Tuning a nanobody against a bacterial GNAT acetyltransferase

A tyrosine on one of the target's strands sat at the heart of this site, touched by all three CDRs of the starting nanobody. The target was a bacterial acetyltransferase of the GNAT family. All structures and outcomes here were computed rather than measured, so any effect on binding is a prediction.

Target sequence: MIQQNENGFSYLKGADILGEITFVPLASEQQIIADHTYVSPAARGQGIAKQLLDALAAYARENQVKIVPQCSYVQSMFDRHAEKYRDVIAGN

Starting nanobody: EVKLVESGGGLVQPGGSLRLSCAASGSGANIYAMGWYRQTPGKQRDLVADILRSGATLYGDSVKGRFTISRDNTKNTVYLQMNSLKPEDTAVYYCYGYNNAGEDYWGQGTQVTVSS

Numbering runs sequentially along each chain, not by an antibody scheme. That tyrosine was target Tyr38, and binder Tyr32, Ala33, Leu52, Tyr96 and Tyr98 packed around it. CDR2 also paired with the backbone of target Ile17, while binder Lys64 and Asp104 formed salt bridges with target Asp16 and Arg44, respectively. Each round made substitutions in the running best.

1. Asp50Glu, in CDR2, ranked higher than the starting design and became the running best. Like the aspartate, the glutamate hydrogen-bonded to target Tyr38 and Ser40, but it also packed against Ser40. The backbone of binder Tyr59 gained a hydrogen bond to target Asp16. The extra methylene probably let the carboxylate reach its partners more comfortably.

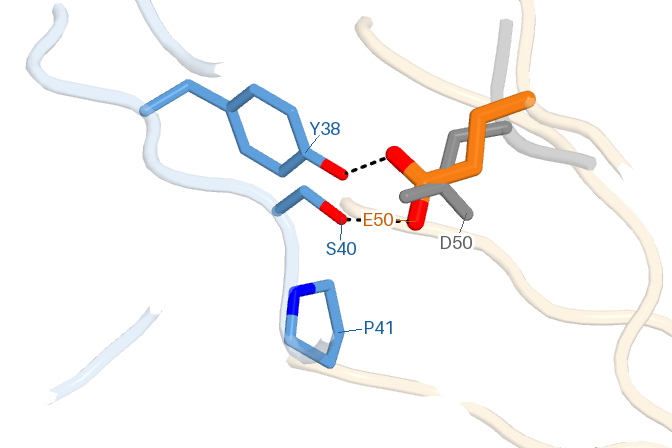
Asp50Glu beside target Tyr38, Ser40 and Pro41, with the old side chain in gray, the new one in orange and target residues in blue. In every panel, a dashed line is a polar contact in that particular model; the text goes by what most predictions agree on, which may be fewer bonds.

2. Tyr32Arg in CDR1, together with Glu50Leu, ranked far lower. No reliable pose emerged, so the new contacts were unknown. Tyr32 had packed against target Glu20, His36 and Tyr38 and hydrogen-bonded to Glu20. Losing that ring may have hurt, as may putting leucine where hydrogen bonds to target hydroxyls had been.

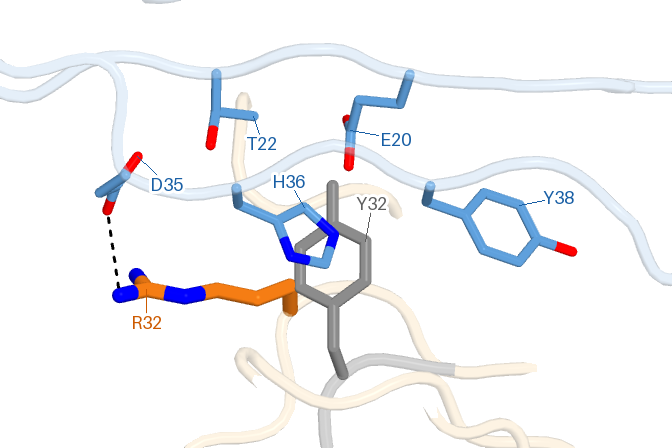
Tyr32Arg with target Glu20, Thr22, Asp35, His36 and Tyr38.

3. Tyr32Met, Glu50Gln and Tyr98Phe (CDR3) produced a design that ranked far lower, again without a dependable pose. Glutamine can still hydrogen-bond but lacks the charge, and phenylalanine lacks the hydroxyl of Tyr98, which had bonded to the target's Thr37 backbone. With the ring at 32 also gone, no single cause could be picked out.

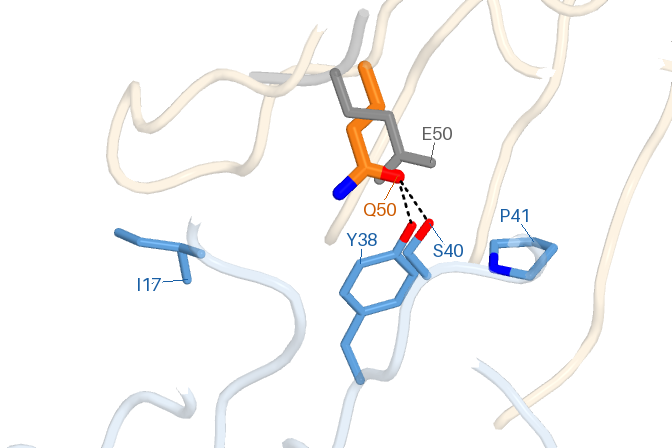
Glu50Gln near target Ile17, Tyr38, Ser40 and Pro41.

4. With Tyr32Phe plus Asn99Tyr and Ala101Val in CDR3, the design ranked higher, and all three were carried forward. Phe32 gave up the hydrogen bond to target Glu20 but kept the ring's packing and added target Thr22. Positions 99 and 101 had made no consistent contact before. Now Tyr99 grazed target His36, and Val101 lightly brushed target Thr37, Cys71, Ser72 and Tyr73. Binder Leu58 also picked up target Ile17. Broader packing plausibly helped, though the credit belonged to the set.

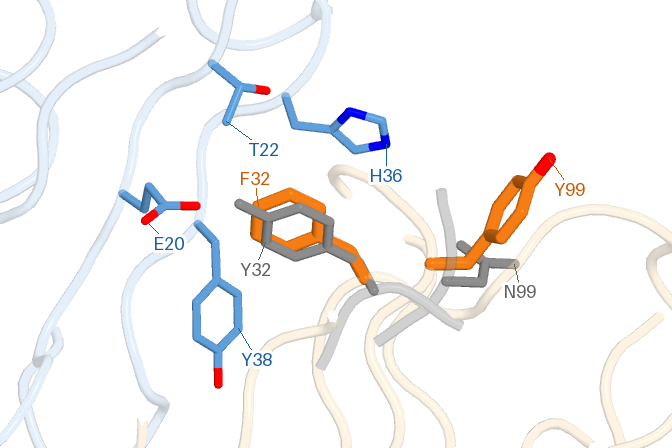
Tyr32Phe and Asn99Tyr with target Glu20, Thr22, His36 and Tyr38.

5. Tyr59Ser in CDR2 and Tyr96Ala in CDR3 ranked far lower as a pair. Tyr96 had packed against target Tyr38 and Pro41 and hydrogen-bonded to Arg44, whereas alanine made no lasting contact. Ser59 only skimmed target Asp16, losing the backbone hydrogen bond. Binder Tyr98 and Tyr99 found new contacts, but these apparently could not make up for the two missing rings.

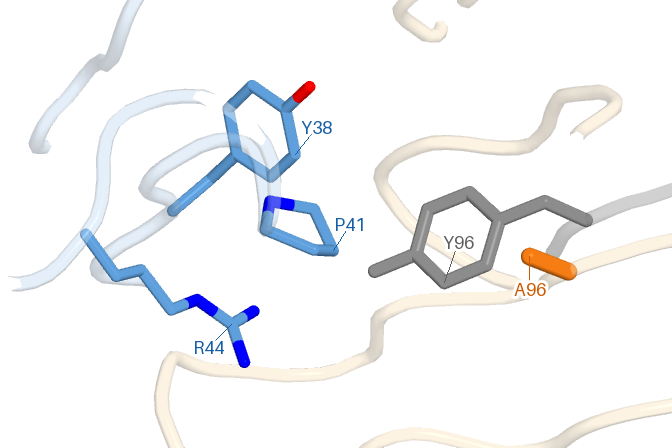
Tyr96Ala opposite target Tyr38, Pro41 and Arg44.

6. Ile31Phe in CDR1, combined with the reversions Glu50Asp and Tyr99Asn, ranked far lower. Neither residue at 31 engaged the target steadily. Asp50 kept its hydrogen bonds but lost the packing on target Ser40, and Asn99 lost the light touch on target His36. The bond from binder Tyr59 to target Asp16 vanished too. This fitted round 1, although the modest contact changes did not fully explain so large a drop.

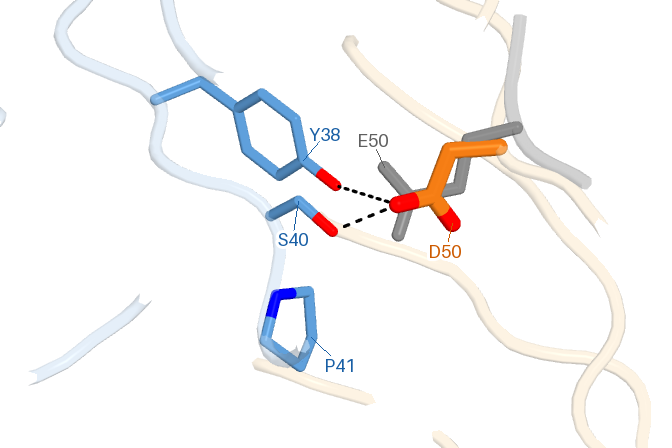
Glu50Asp next to target Tyr38, Ser40 and Pro41.

7. Phe32Met, Leu58Tyr (CDR2) and Tyr98Val left the design ranking far lower, with no trustworthy pose. Two rings that had packed on target Tyr38 were removed at once. A bulky ring also replaced the leucine lying across target Asp16, Ile17 and Leu18. Any of these could have upset the fit.

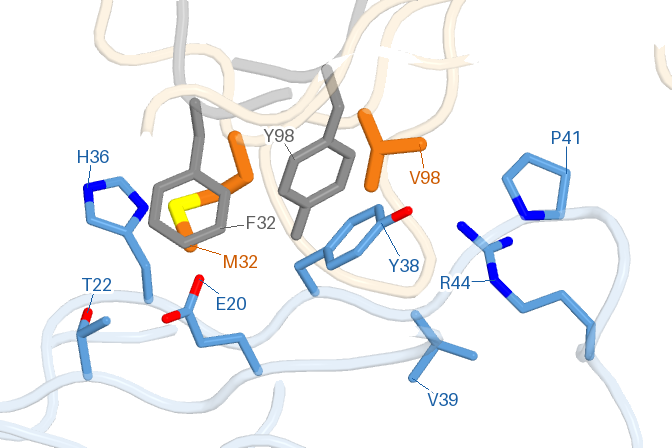
Phe32Met and Tyr98Val among target Glu20, Thr22, His36, Tyr38, Val39, Pro41 and Arg44.

8. The combination of Phe32Asn, Ala33Leu and Glu50Val ranked far lower and could not be placed with confidence. All three original residues had touched target Tyr38. Asparagine offered less packing surface, leucine may have crowded the space that alanine occupied, and valine's side chain could not hydrogen-bond.

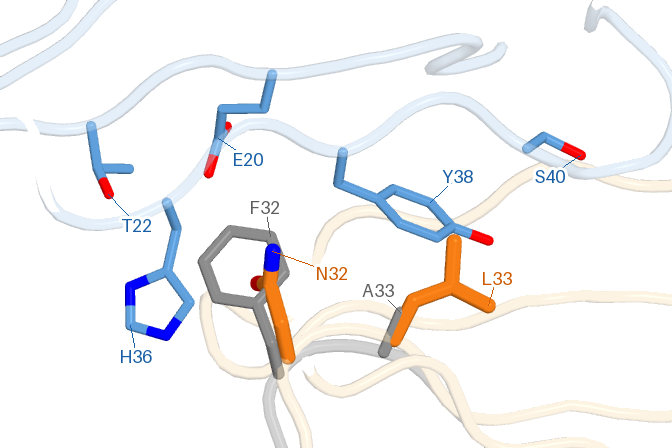
Phe32Asn and Ala33Leu, laid onto the earlier design's pose, with target Glu20, Thr22, His36, Tyr38 and Ser40.

9. Leu52Ile in CDR2, paired with Tyr98Gln, ranked higher and became the running best. Ile52 kept leucine's contacts with target Ile17, Glu20 and Tyr38. Gln98 still packed on Tyr38, but its hydrogen bond went to the backbone of target Val39 instead of Thr37. Binder Asn100 now bonded to that Thr37 backbone and to target His36, which also gained a bond from the backbone of binder Tyr99. Meanwhile, binder Tyr96 lost target Tyr38 and Arg44, and Tyr59 lost its bond to target Asp16. The slimmer glutamine may have let CDR3 settle along the strand, but neither substitution was tested alone.

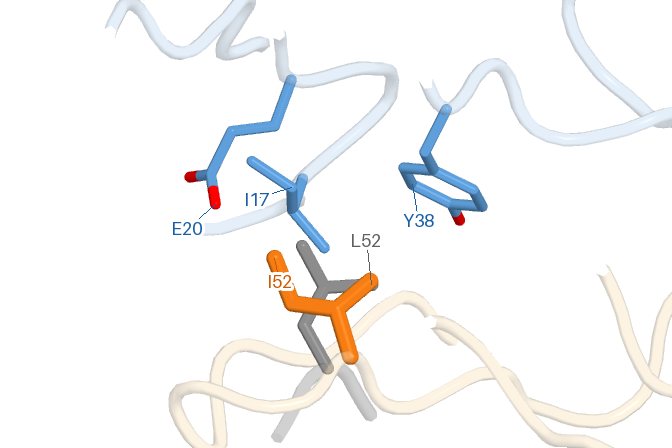
Leu52Ile against target Ile17, Glu20 and Tyr38.

10. Leu58Ile, on its own, ranked lower. Leucine had covered target Asp16, Ile17 and Leu18, while isoleucine reached only Asp16. Other CDR2 contacts went too: Glu50 lost its bond to target Tyr38, Ile52 lost target Glu20, and Ala56 lost target Ile17. Since the two residues are isomers, shape was the likely cause, with branching near the backbone fitting this strand less well.

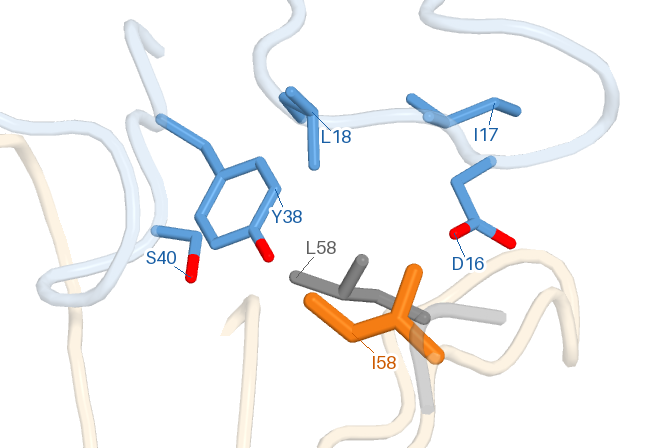
Leu58Ile with target Asp16, Ile17, Leu18, Tyr38 and Ser40.

11. Ile52Pro with Tyr99Arg ranked far lower. Proline still touched target Ile17 and Tyr38 but not Glu20, which gained a hydrogen bond from binder Ser54. Arg99 preserved the backbone bond to target His36 without the tyrosine's packing. Thinner packing at both positions, and perhaps strain from proline, could account for the fall.

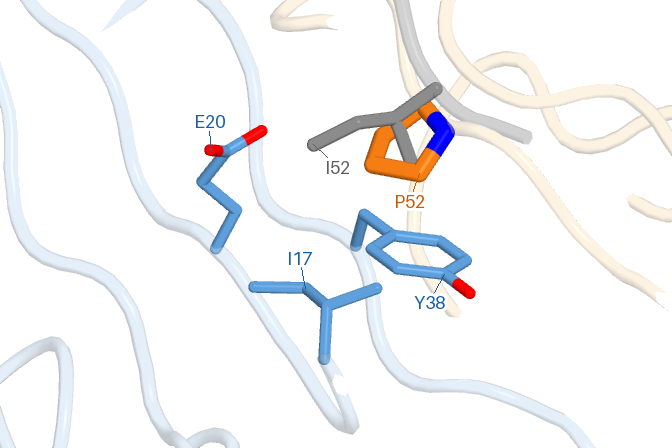
Ile52Pro near target Ile17, Glu20 and Tyr38.

12. After Asn100Asp in CDR3, the design ranked about level with the running best, which kept its asparagine. The similarly shaped aspartate retained the hydrogen bonds to target His36 and the Thr37 backbone, along with packing on Cys71. Binder Glu103 lost its bond to target Ser72. Geometry seemed to matter more than charge at position 100.

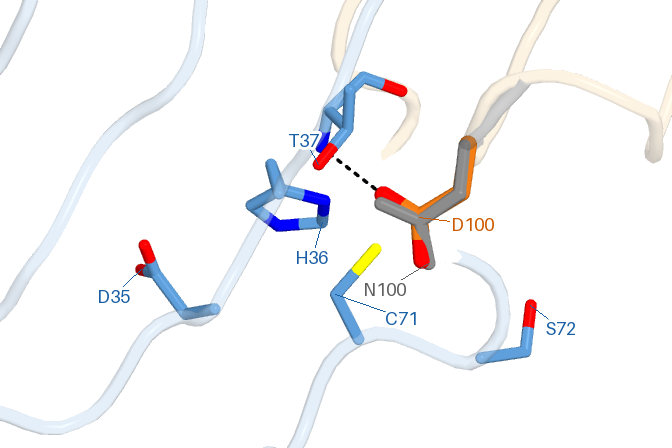
Asn100Asp with target Asp35, His36, Thr37, Cys71 and Ser72.

13. Phe32Ile and Thr57Lys (CDR2) together ranked far lower. Phe32 had spanned target Thr22, His36 and Tyr38, but isoleucine met only His36. Lys57 lost threonine's backbone pairing with target Ile17, and binder Ile52 and Leu58 lost Ile17 as well. Threonine favors strand geometry, so replacing it may have loosened CDR2 just as CDR1's packing shrank.

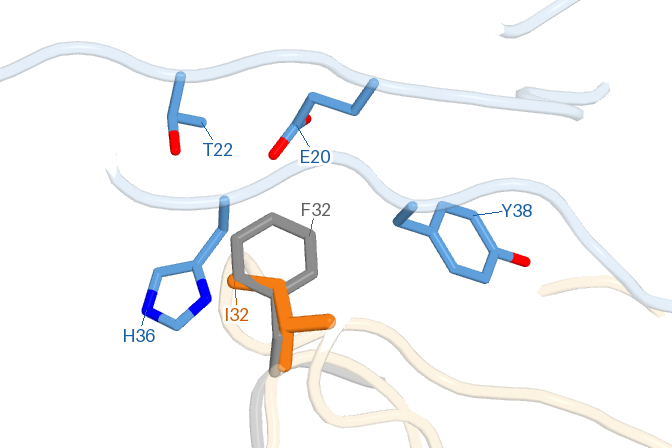
Phe32Ile facing target Glu20, Thr22, His36 and Tyr38.

14. A variant carrying Phe32Leu, Leu58Gly and Tyr96Arg ranked far lower, and its pose was too uncertain to read. It removed the ring at 32, the side chain covering target Asp16 through Leu18, and the ring against target Pro41. Arg96 might also have been repelled by target Arg44.

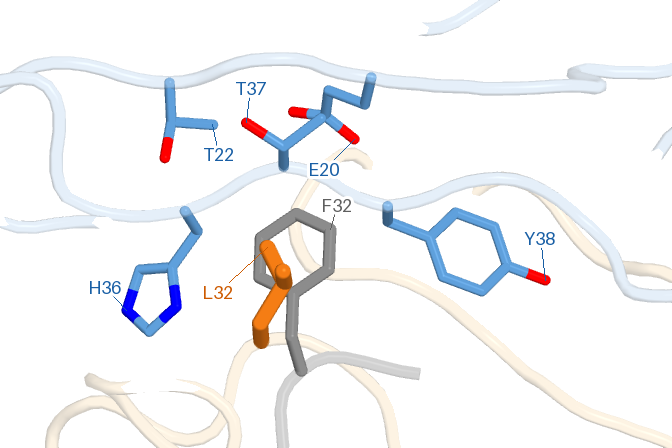
Phe32Leu with target Glu20, Thr22, His36, Thr37 and Tyr38.

15. Glu50Arg, Ile52Val and Glu103Asp (CDR3) ranked far lower as a group, with no credible pose. Arginine put a long, positive side chain where a carboxylate had bonded to target Tyr38 and Ser40. That was the most drastic change chemically, but shortening Ile52, or the Glu103 that reached target Ser72, could also have contributed.

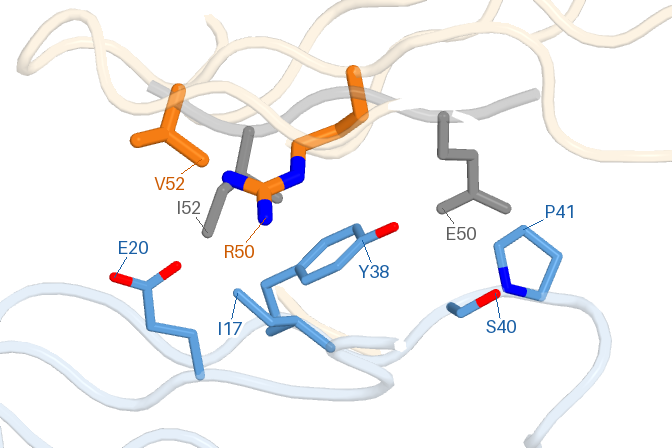
Glu50Arg and Ile52Val near target Ile17, Glu20, Tyr38, Ser40 and Pro41.

16. Ala33Val with Ile52Val ranked far lower. Both valines touched target Tyr38, but Val52 missed target Ile17 and Glu20. Binder Glu50 lost its bond to Tyr38, and binder Thr57 and Leu58 came away from Ile17. Extra bulk at 33, reduced reach at 52, or both may have shifted CDR2 off the strand.

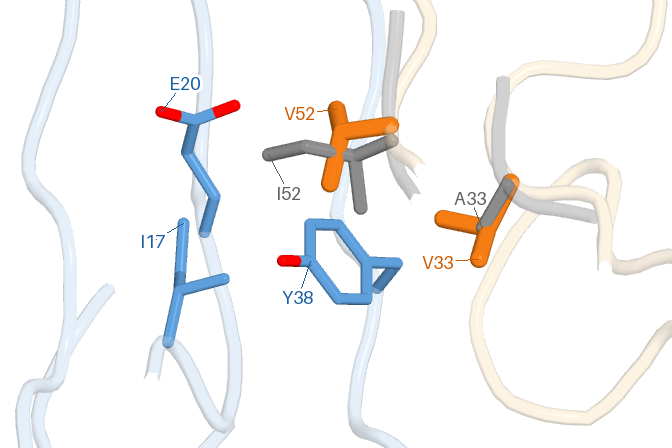
Ile52Val and Ala33Val with target Ile17, Glu20 and Tyr38.

The best design overall came from round 9. It carried Tyr32Phe, Asp50Glu, Leu52Ile, Tyr98Gln, Asn99Tyr and Ala101Val, ranked far higher than the start, and had a confidently predicted interface.

Final nanobody: EVKLVESGGGLVQPGGSLRLSCAASGSGANIFAMGWYRQTPGKQRDLVAEIIRSGATLYGDSVKGRFTISRDNTKNTVYLQMNSLKPEDTAVYYCYGQYNVGEDYWGQGTQVTVSS

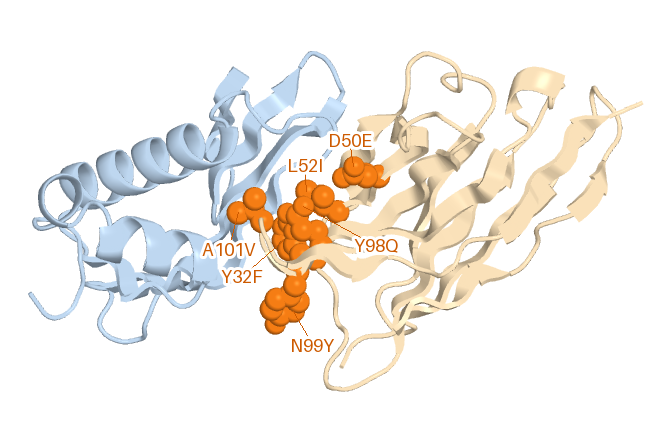
The whole final complex, with the target in pale blue, the binder in pale orange and side chains that differ from the start as orange spheres.

For this target, the predictions favored a close fit around its Tyr38. On the binder, that meant an aromatic ring at 32, a small alanine at 33, glutamate at 50 for the target's Tyr38 and Ser40 hydroxyls, and isoleucine or leucine at 52. Binder Thr57 and Leu58 held the strand around target Ile17, Tyr96 covered target Pro41, and the salt bridges from Lys64 and Asp104 remained.

In CDR3, the favored design followed the target strand from His36 to Val39. It used glutamine at 98 and asparagine at 100 (aspartate did about as well) for hydrogen bonds, with tyrosine at 99 and valine at 101 for packing.

The predictions argued against isoleucine at 58, which was tested alone. They also disfavored nonaromatic residues at 32, larger ones at 33, nonacidic ones at 50, valine or proline at 52, and replacing Thr57 or Tyr96. Those warnings were less certain, because each came from substitutions made in combination.